User: What is the target?

Model: It is a DUF4253 domain-containing protein from Acinetobacter gerneri.

User: Here are the sequences, each numbered sequentially rather than by an antibody scheme.

Target: MKSELFKTLKLIFPELNQSTQPDDPSDFDALLIWVNATRQNIMKMDMDEPTENLDMSYPLIKNKINTDALAEKISDEIQEAYDHFQEGDHEQDLDHAYSYEDQMLQDIVFKNINEVADDLEMALFVIQAENPYWLLVPVDNEMNDQLLIVFNDIYDEEMPMIMFG

Starting nanobody: EVQLVESGGGVVQPGGSLRLSCAASGSISSALMTAWYRQAPGKQRELVALIQSNDRAASADSVKGRFTISRVNAKDTVYLQMNSLRPEDTALYYCYMLTREGFGFKRYWGQGTLVTVSS

Modelled complex:
Amino acid sequence: MKSELFKTLKLIFPELNQSTQPDDPSDFDALLIWVNATRQNIMKMDMDEPTENLDMSYPLIKNKINTDALAEKISDEIQEAYDHFQEGDHEQDLDHAYSYEDQMLQDIVFKNINEVADDLEMALFVIQAENPYWLLVPVDNEMNDQLLIVFNDIYDEEMPMIMFG
Amino acid sequence: EVQLVESGGGVVQPGGSLRLSCAASGSISSALMTAWYRQAPGKQRELVALIQSNDRAASADSVKGRFTISRVNAKDTVYLQMNSLRPEDTALYYCYMLTREGFGFKRYWGQGTLVTVSS
């Protein structure tokens, strides 16, 4: 089981064969350092600044995606969603508003990244956390399924992975 | 608040088939992921198959081509169709459900249903 995650990640990111893999596949911090050692393969979404650092994503930069335009589009959709939320009925429940805000931000960000991923024939994977992580992986049904199984076999309790879409 | 009840386990000969069911006491249409795990005596629990809310399904290499996960939202039930069973498939099978609840995630486990494959 331990070698299945490392083996799968090396197939997805061949440059990992040139780095020392961690000892414990259940140590997410060590895993993240290893996977991102040469290039930024796994991104963290900062819930406070959700469009920051898109220009650090290796697949987006390698494929010459205009990350400033993507960030602007996401920011506009976030602003529109907040404007629409305020235009609802005059009964505002602040506690309920805060409970849905994180979902709304994630949905907007990942929908837009996924549209770019689709154009690039890549699949978007999201690692669920309070500040979620995301990665783009070439579309390959068998490899994509394998990643879901081997990652969630280890991380389903704390940081489950979903294939977006 | 969701309860998961597995059924369909039993004793079967090698090469046989079983269909496991997991009935949920609440809606499964809102679940991010439902899955089947198994644990053989003296072994660690392992993920066998999962299905996401968008109907994407995946299964472990050890059961690929033999086991199929599916769900029927109208019945709030997840199934595991197990074909070409082998003695190494002998285990306690658990249903698992991951949901978004409020600001976080909630995980539900069933009590398990035993599958014994023996000649």

What is the site like?

Model: The nanobody's framework and CDR2 meet a target helix bearing L148 and I149 among acidic residues, while CDR2 and CDR3 reach the target's P160 to M163 stretch. CDR3 also touches target Q103 and Q128. All structures and outcomes here come from computer prediction, with no laboratory measurement.

User: What do S59D and F105W do?

Model: Predicted binding is essentially unchanged, so the starting design stays. CDR2 position 59 only grazes target I149 either way, and in CDR3 tryptophan rests against target Q128 as phenylalanine does.

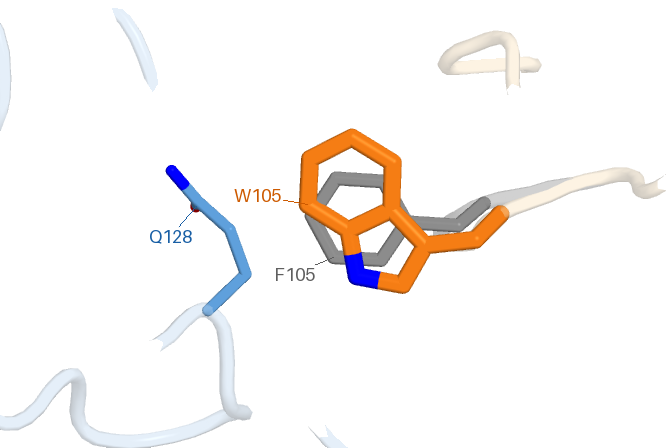
F105W beside target Q128, with the old side chain gray, the new one orange and target residues blue. Here and below, any dashes link polar atoms that lie close in one sampled model; the text follows the consensus of the predictions, so the two can differ.

User: And N54S, R100G and F103I?

Model: This step is also predicted to be neutral and is not kept. CDR2 position 54 remains peripheral. In CDR3, glycine gives up arginine's contact with target Q103, and isoleucine loses target Y98, suggesting that neither contact is essential here.

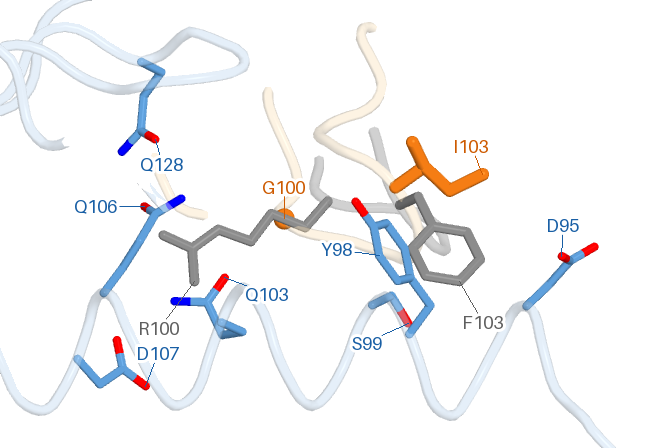
F103I and R100G near target Y98, S99 and Q103.

User: What about L50W, Q52F and R107Q?

Model: The variant is a far poorer predicted binder, with no reliable pose. In the starting CDR2, L50 lies against target L148 and I149, and Q52 hydrogen-bonds to the target's M163 backbone. CDR3's R107 bonds to the backbone of target D156 and E157. Aromatic rings may crowd the site, but no single mutation can be blamed.

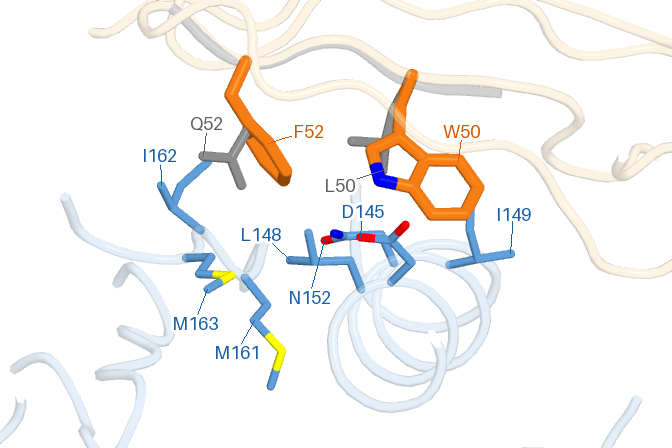
Q52F and L50W laid onto the earlier pose, near target L148, I149 and M163.

User: How does M33Q fare?

Model: It is predicted to boost binding and becomes the current lead. In CDR1, methionine only brushes target N152, whereas glutamine packs against target I162 and hydrogen-bonds to the M161 backbone, a natural partner for an amide. Binder D61 also gains a bond to target Q146.

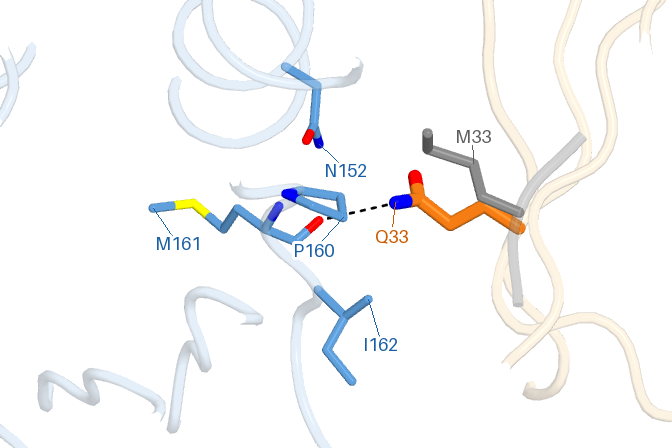
M33Q near target N152, M161 and I162.

User: What happens with Q52L and R100Q?

Model: Predicted binding diminishes sharply, and no dependable pose emerges. Leucine cannot make Q52's side-chain hydrogen bond to target M163. Since position 100 tolerates glycine in an earlier combination, Q52L is the likelier cause, though it is not isolated.

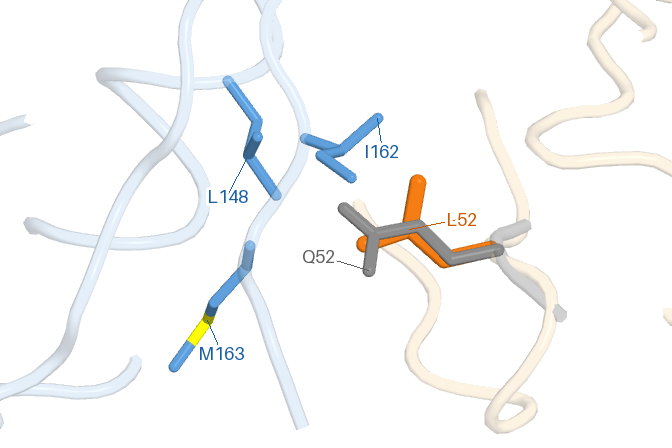
Q52L near target L148, I162 and M163.

User: And L50A, N54Q and G102T?

Model: This is a much poorer predicted binder than the current lead. Alanine loses leucine's packing against target L148 and I149. Position 54 leaves target G165 for a faint contact with Q86, and CDR3 position 102 loses its backbone bond to target S99. The nanobody shifts and sheds framework contacts, so the individual effects are unclear.

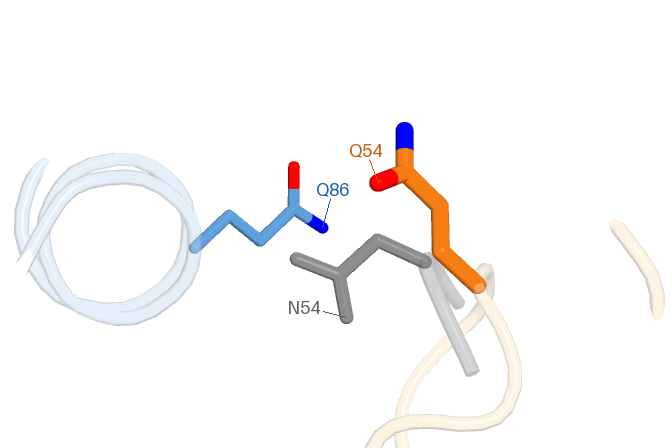
N54Q near target Q86, with the old binder laid onto the new pose.

User: What do R56H and L98F do?

Model: Together they make a better predicted binder, now the current lead. In CDR2, histidine replaces arginine's salt bridge to target D145 with a hydrogen bond and still lies against M163. In CDR3, phenylalanine takes over packing on target P160, where an aromatic face may fit well. Other contacts come and go, leaving the source of the gain uncertain.

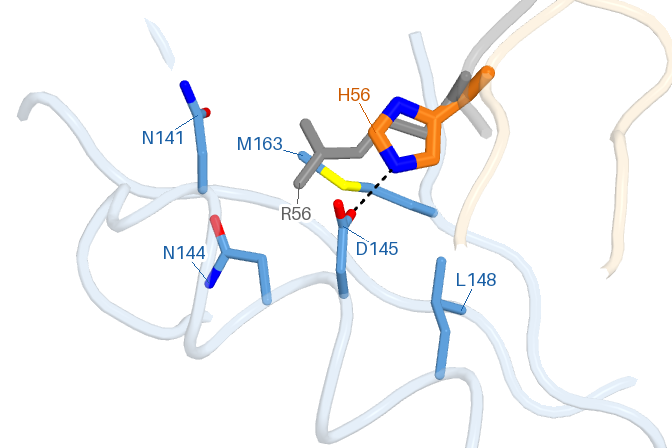
R56H near target D145 and M163.

User: How about G102P, F105Y and R107K?

Model: These CDR3 mutations are predicted to boost binding, and all three are carried forward. Proline trades a backbone bond to target S99 for packing against target Y100, and may stiffen the loop. Phenylalanine at 105 has only glancing contacts in the preceding lead, but tyrosine packs against target Q103 and Q128 and hydrogen-bonds to Q106. Lysine keeps the backbone bond to target E157 and adds contact with P160. Any of them could contribute.

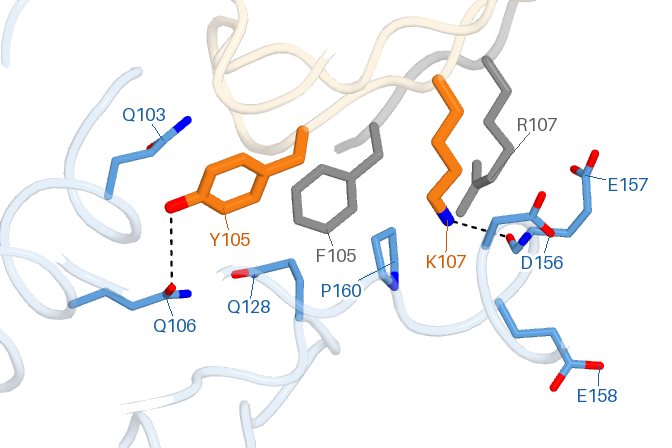
R107K and F105Y near target Q103, Q106, Q128, E157 and P160.

User: What does Q33L do?

Model: Predicted binding holds about level, so Q33 stays. Leucine loses the bond to target M161 and the packing on I162, while binder Y37 gains a backbone partner in target N152. Glutamine's hydrogen bond therefore seems dispensable in this design.

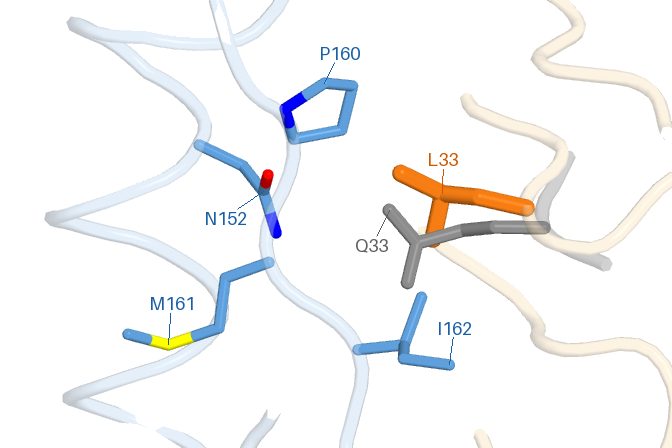
Q33L near target N152, M161 and I162.

User: And A58G?

Model: It is predicted to diminish binding greatly. This CDR2 alanine sits against target D145 and I149, which glycine scarcely reaches, and binder Q33 loses its bond to target M161. Removing the methyl group probably leaves a gap and may loosen the backbone.

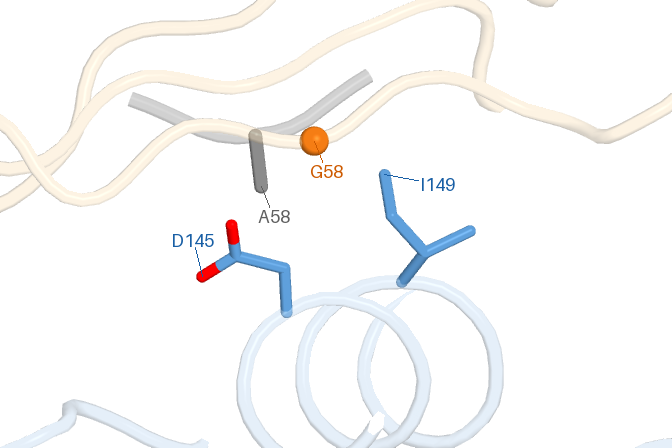
A58G beside target D145 and I149.

User: What about L50S, R100H and P102Y?

Model: The result is a far poorer predicted binder. Small, polar serine loses nearly all the packing on target L148 and I149. Histidine still meets target Q103 but lacks the salt bridge that R100 makes to target D107 in the current lead. Tyrosine contacts target H96 and S99 instead of Y100. Lost hydrophobic packing is one plausible cause.

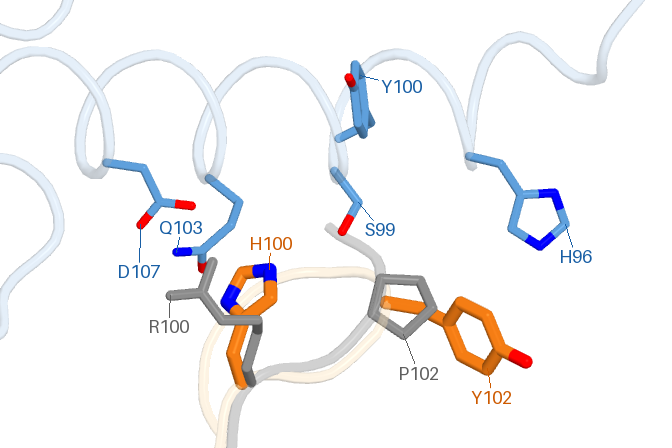
R100H and P102Y near target H96, Y100, Q103 and D107.

User: How do Y96I, F98L and E101R fare?

Model: This CDR3 step is predicted to diminish binding and is dropped. Isoleucine lacks tyrosine's hydroxyl for bonding to the target's D156 backbone. Leucine keeps target P160 but loses Q128 and I162, and position 101 lets go of target Q103. The pose moves, breaking framework R45's salt bridges to target D156 and E157.

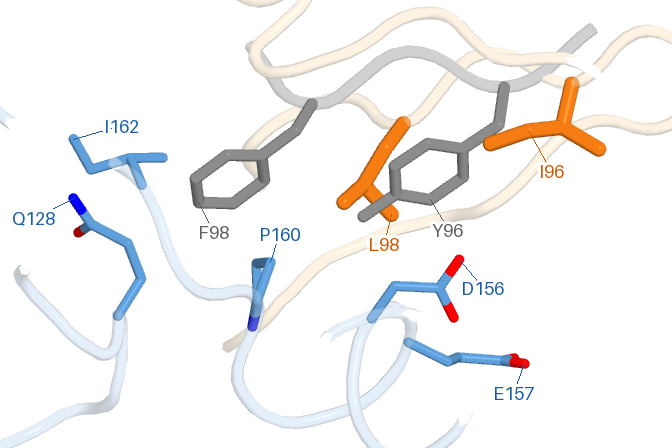
F98L and Y96I near target Q128, D156, P160 and I162.

User: And L32G, L50F and P102I?

Model: They give a much poorer predicted binder, without a trustworthy pose. In the current lead, CDR1's L32 only skims target I162, while L50 and P102 make firmer contacts. Phenylalanine may fit badly against target L148 and I149, though the other mutations could also matter.

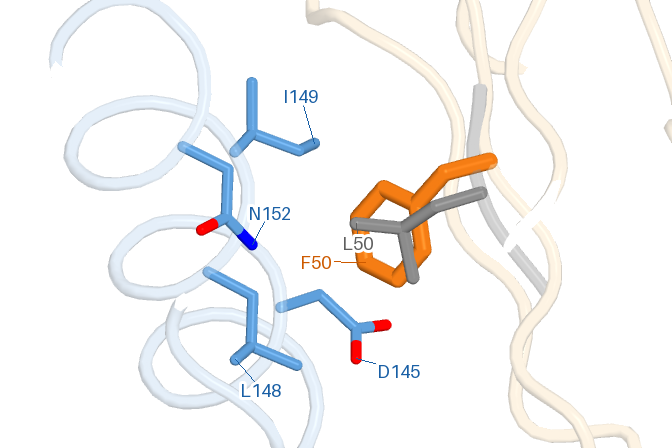
L50F near target L148 and I149.

User: What happens with L50W and Q52M?

Model: Predicted binding falls steeply, with no credible pose. Tryptophan is much bulkier than the leucine against target L148 and I149, and methionine cannot replace glutamine's bond to target M163. Either could be responsible.

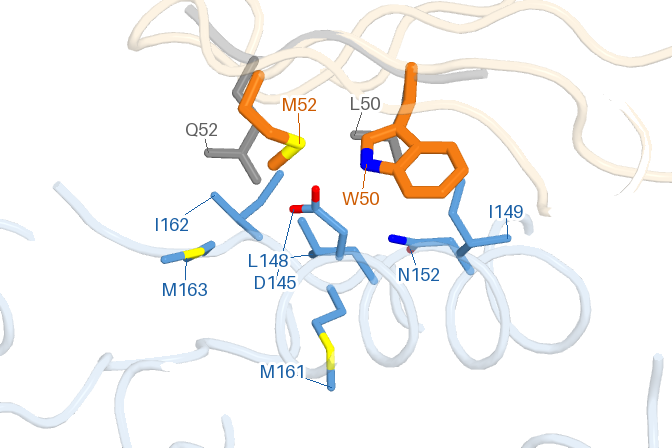
Q52M and L50W laid onto the earlier pose, near target L148, I149 and M163.

User: What does E101L do?

Model: It makes a poorer predicted binder and is not kept. Position 101 loses its hydrogen bond to target Q103, and binder F98 loses target Q128. That bond uses the binder's backbone, so the side-chain swap probably acts indirectly, by reshaping CDR3.

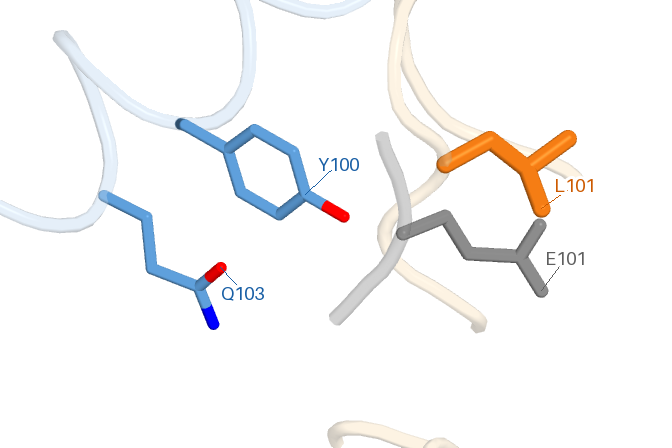
E101L near target Y100 and Q103.

User: Which design is best overall?

Model: The one carrying M33Q, R56H, L98F, G102P, F105Y and R107K, a far better predicted binder than the start, with a confidently modelled interface.

Final nanobody: EVQLVESGGGVVQPGGSLRLSCAASGSISSALQTAWYRQAPGKQRELVALIQSNDHAASADSVKGRFTISRVNAKDTVYLQMNSLRPEDTALYYCYMFTREPFGYKKYWGQGTLVTVSS

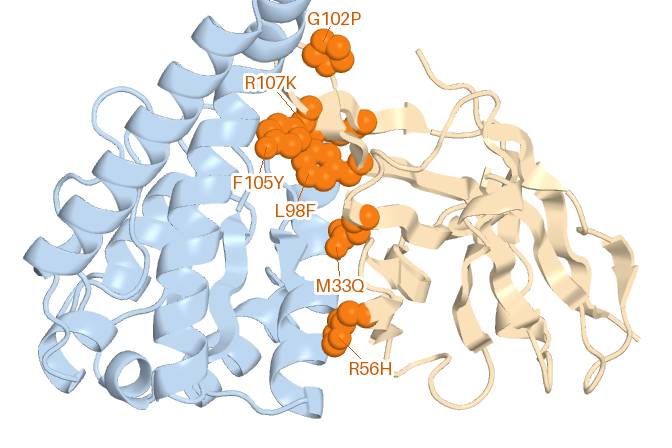
The final complex, with the target pale blue, the binder pale orange and side chains that differ from the start as orange spheres.

User: What does this target want from a binder?

Model: The predictions favor a close-fitting CDR2: medium-sized, hydrophobic L50 against target L148 and I149, A58's methyl against D145 and I149, and Q52's amide at the M163 backbone. Binder Y37, R45, Y96 and K107 supply hydrogen bonds or positive charge around target D156 and E157. Glutamine or leucine suits position 33. The predictions also favor H56 with aromatic F98, and P102 with Y105 and K107, though only as groups.

They argue against glycine at 58 and against replacing E101 with leucine. Larger or smaller residues at 50 and nonpolar ones at 52 also look best avoided: every design carrying one is a far poorer predicted binder, although each includes other mutations too.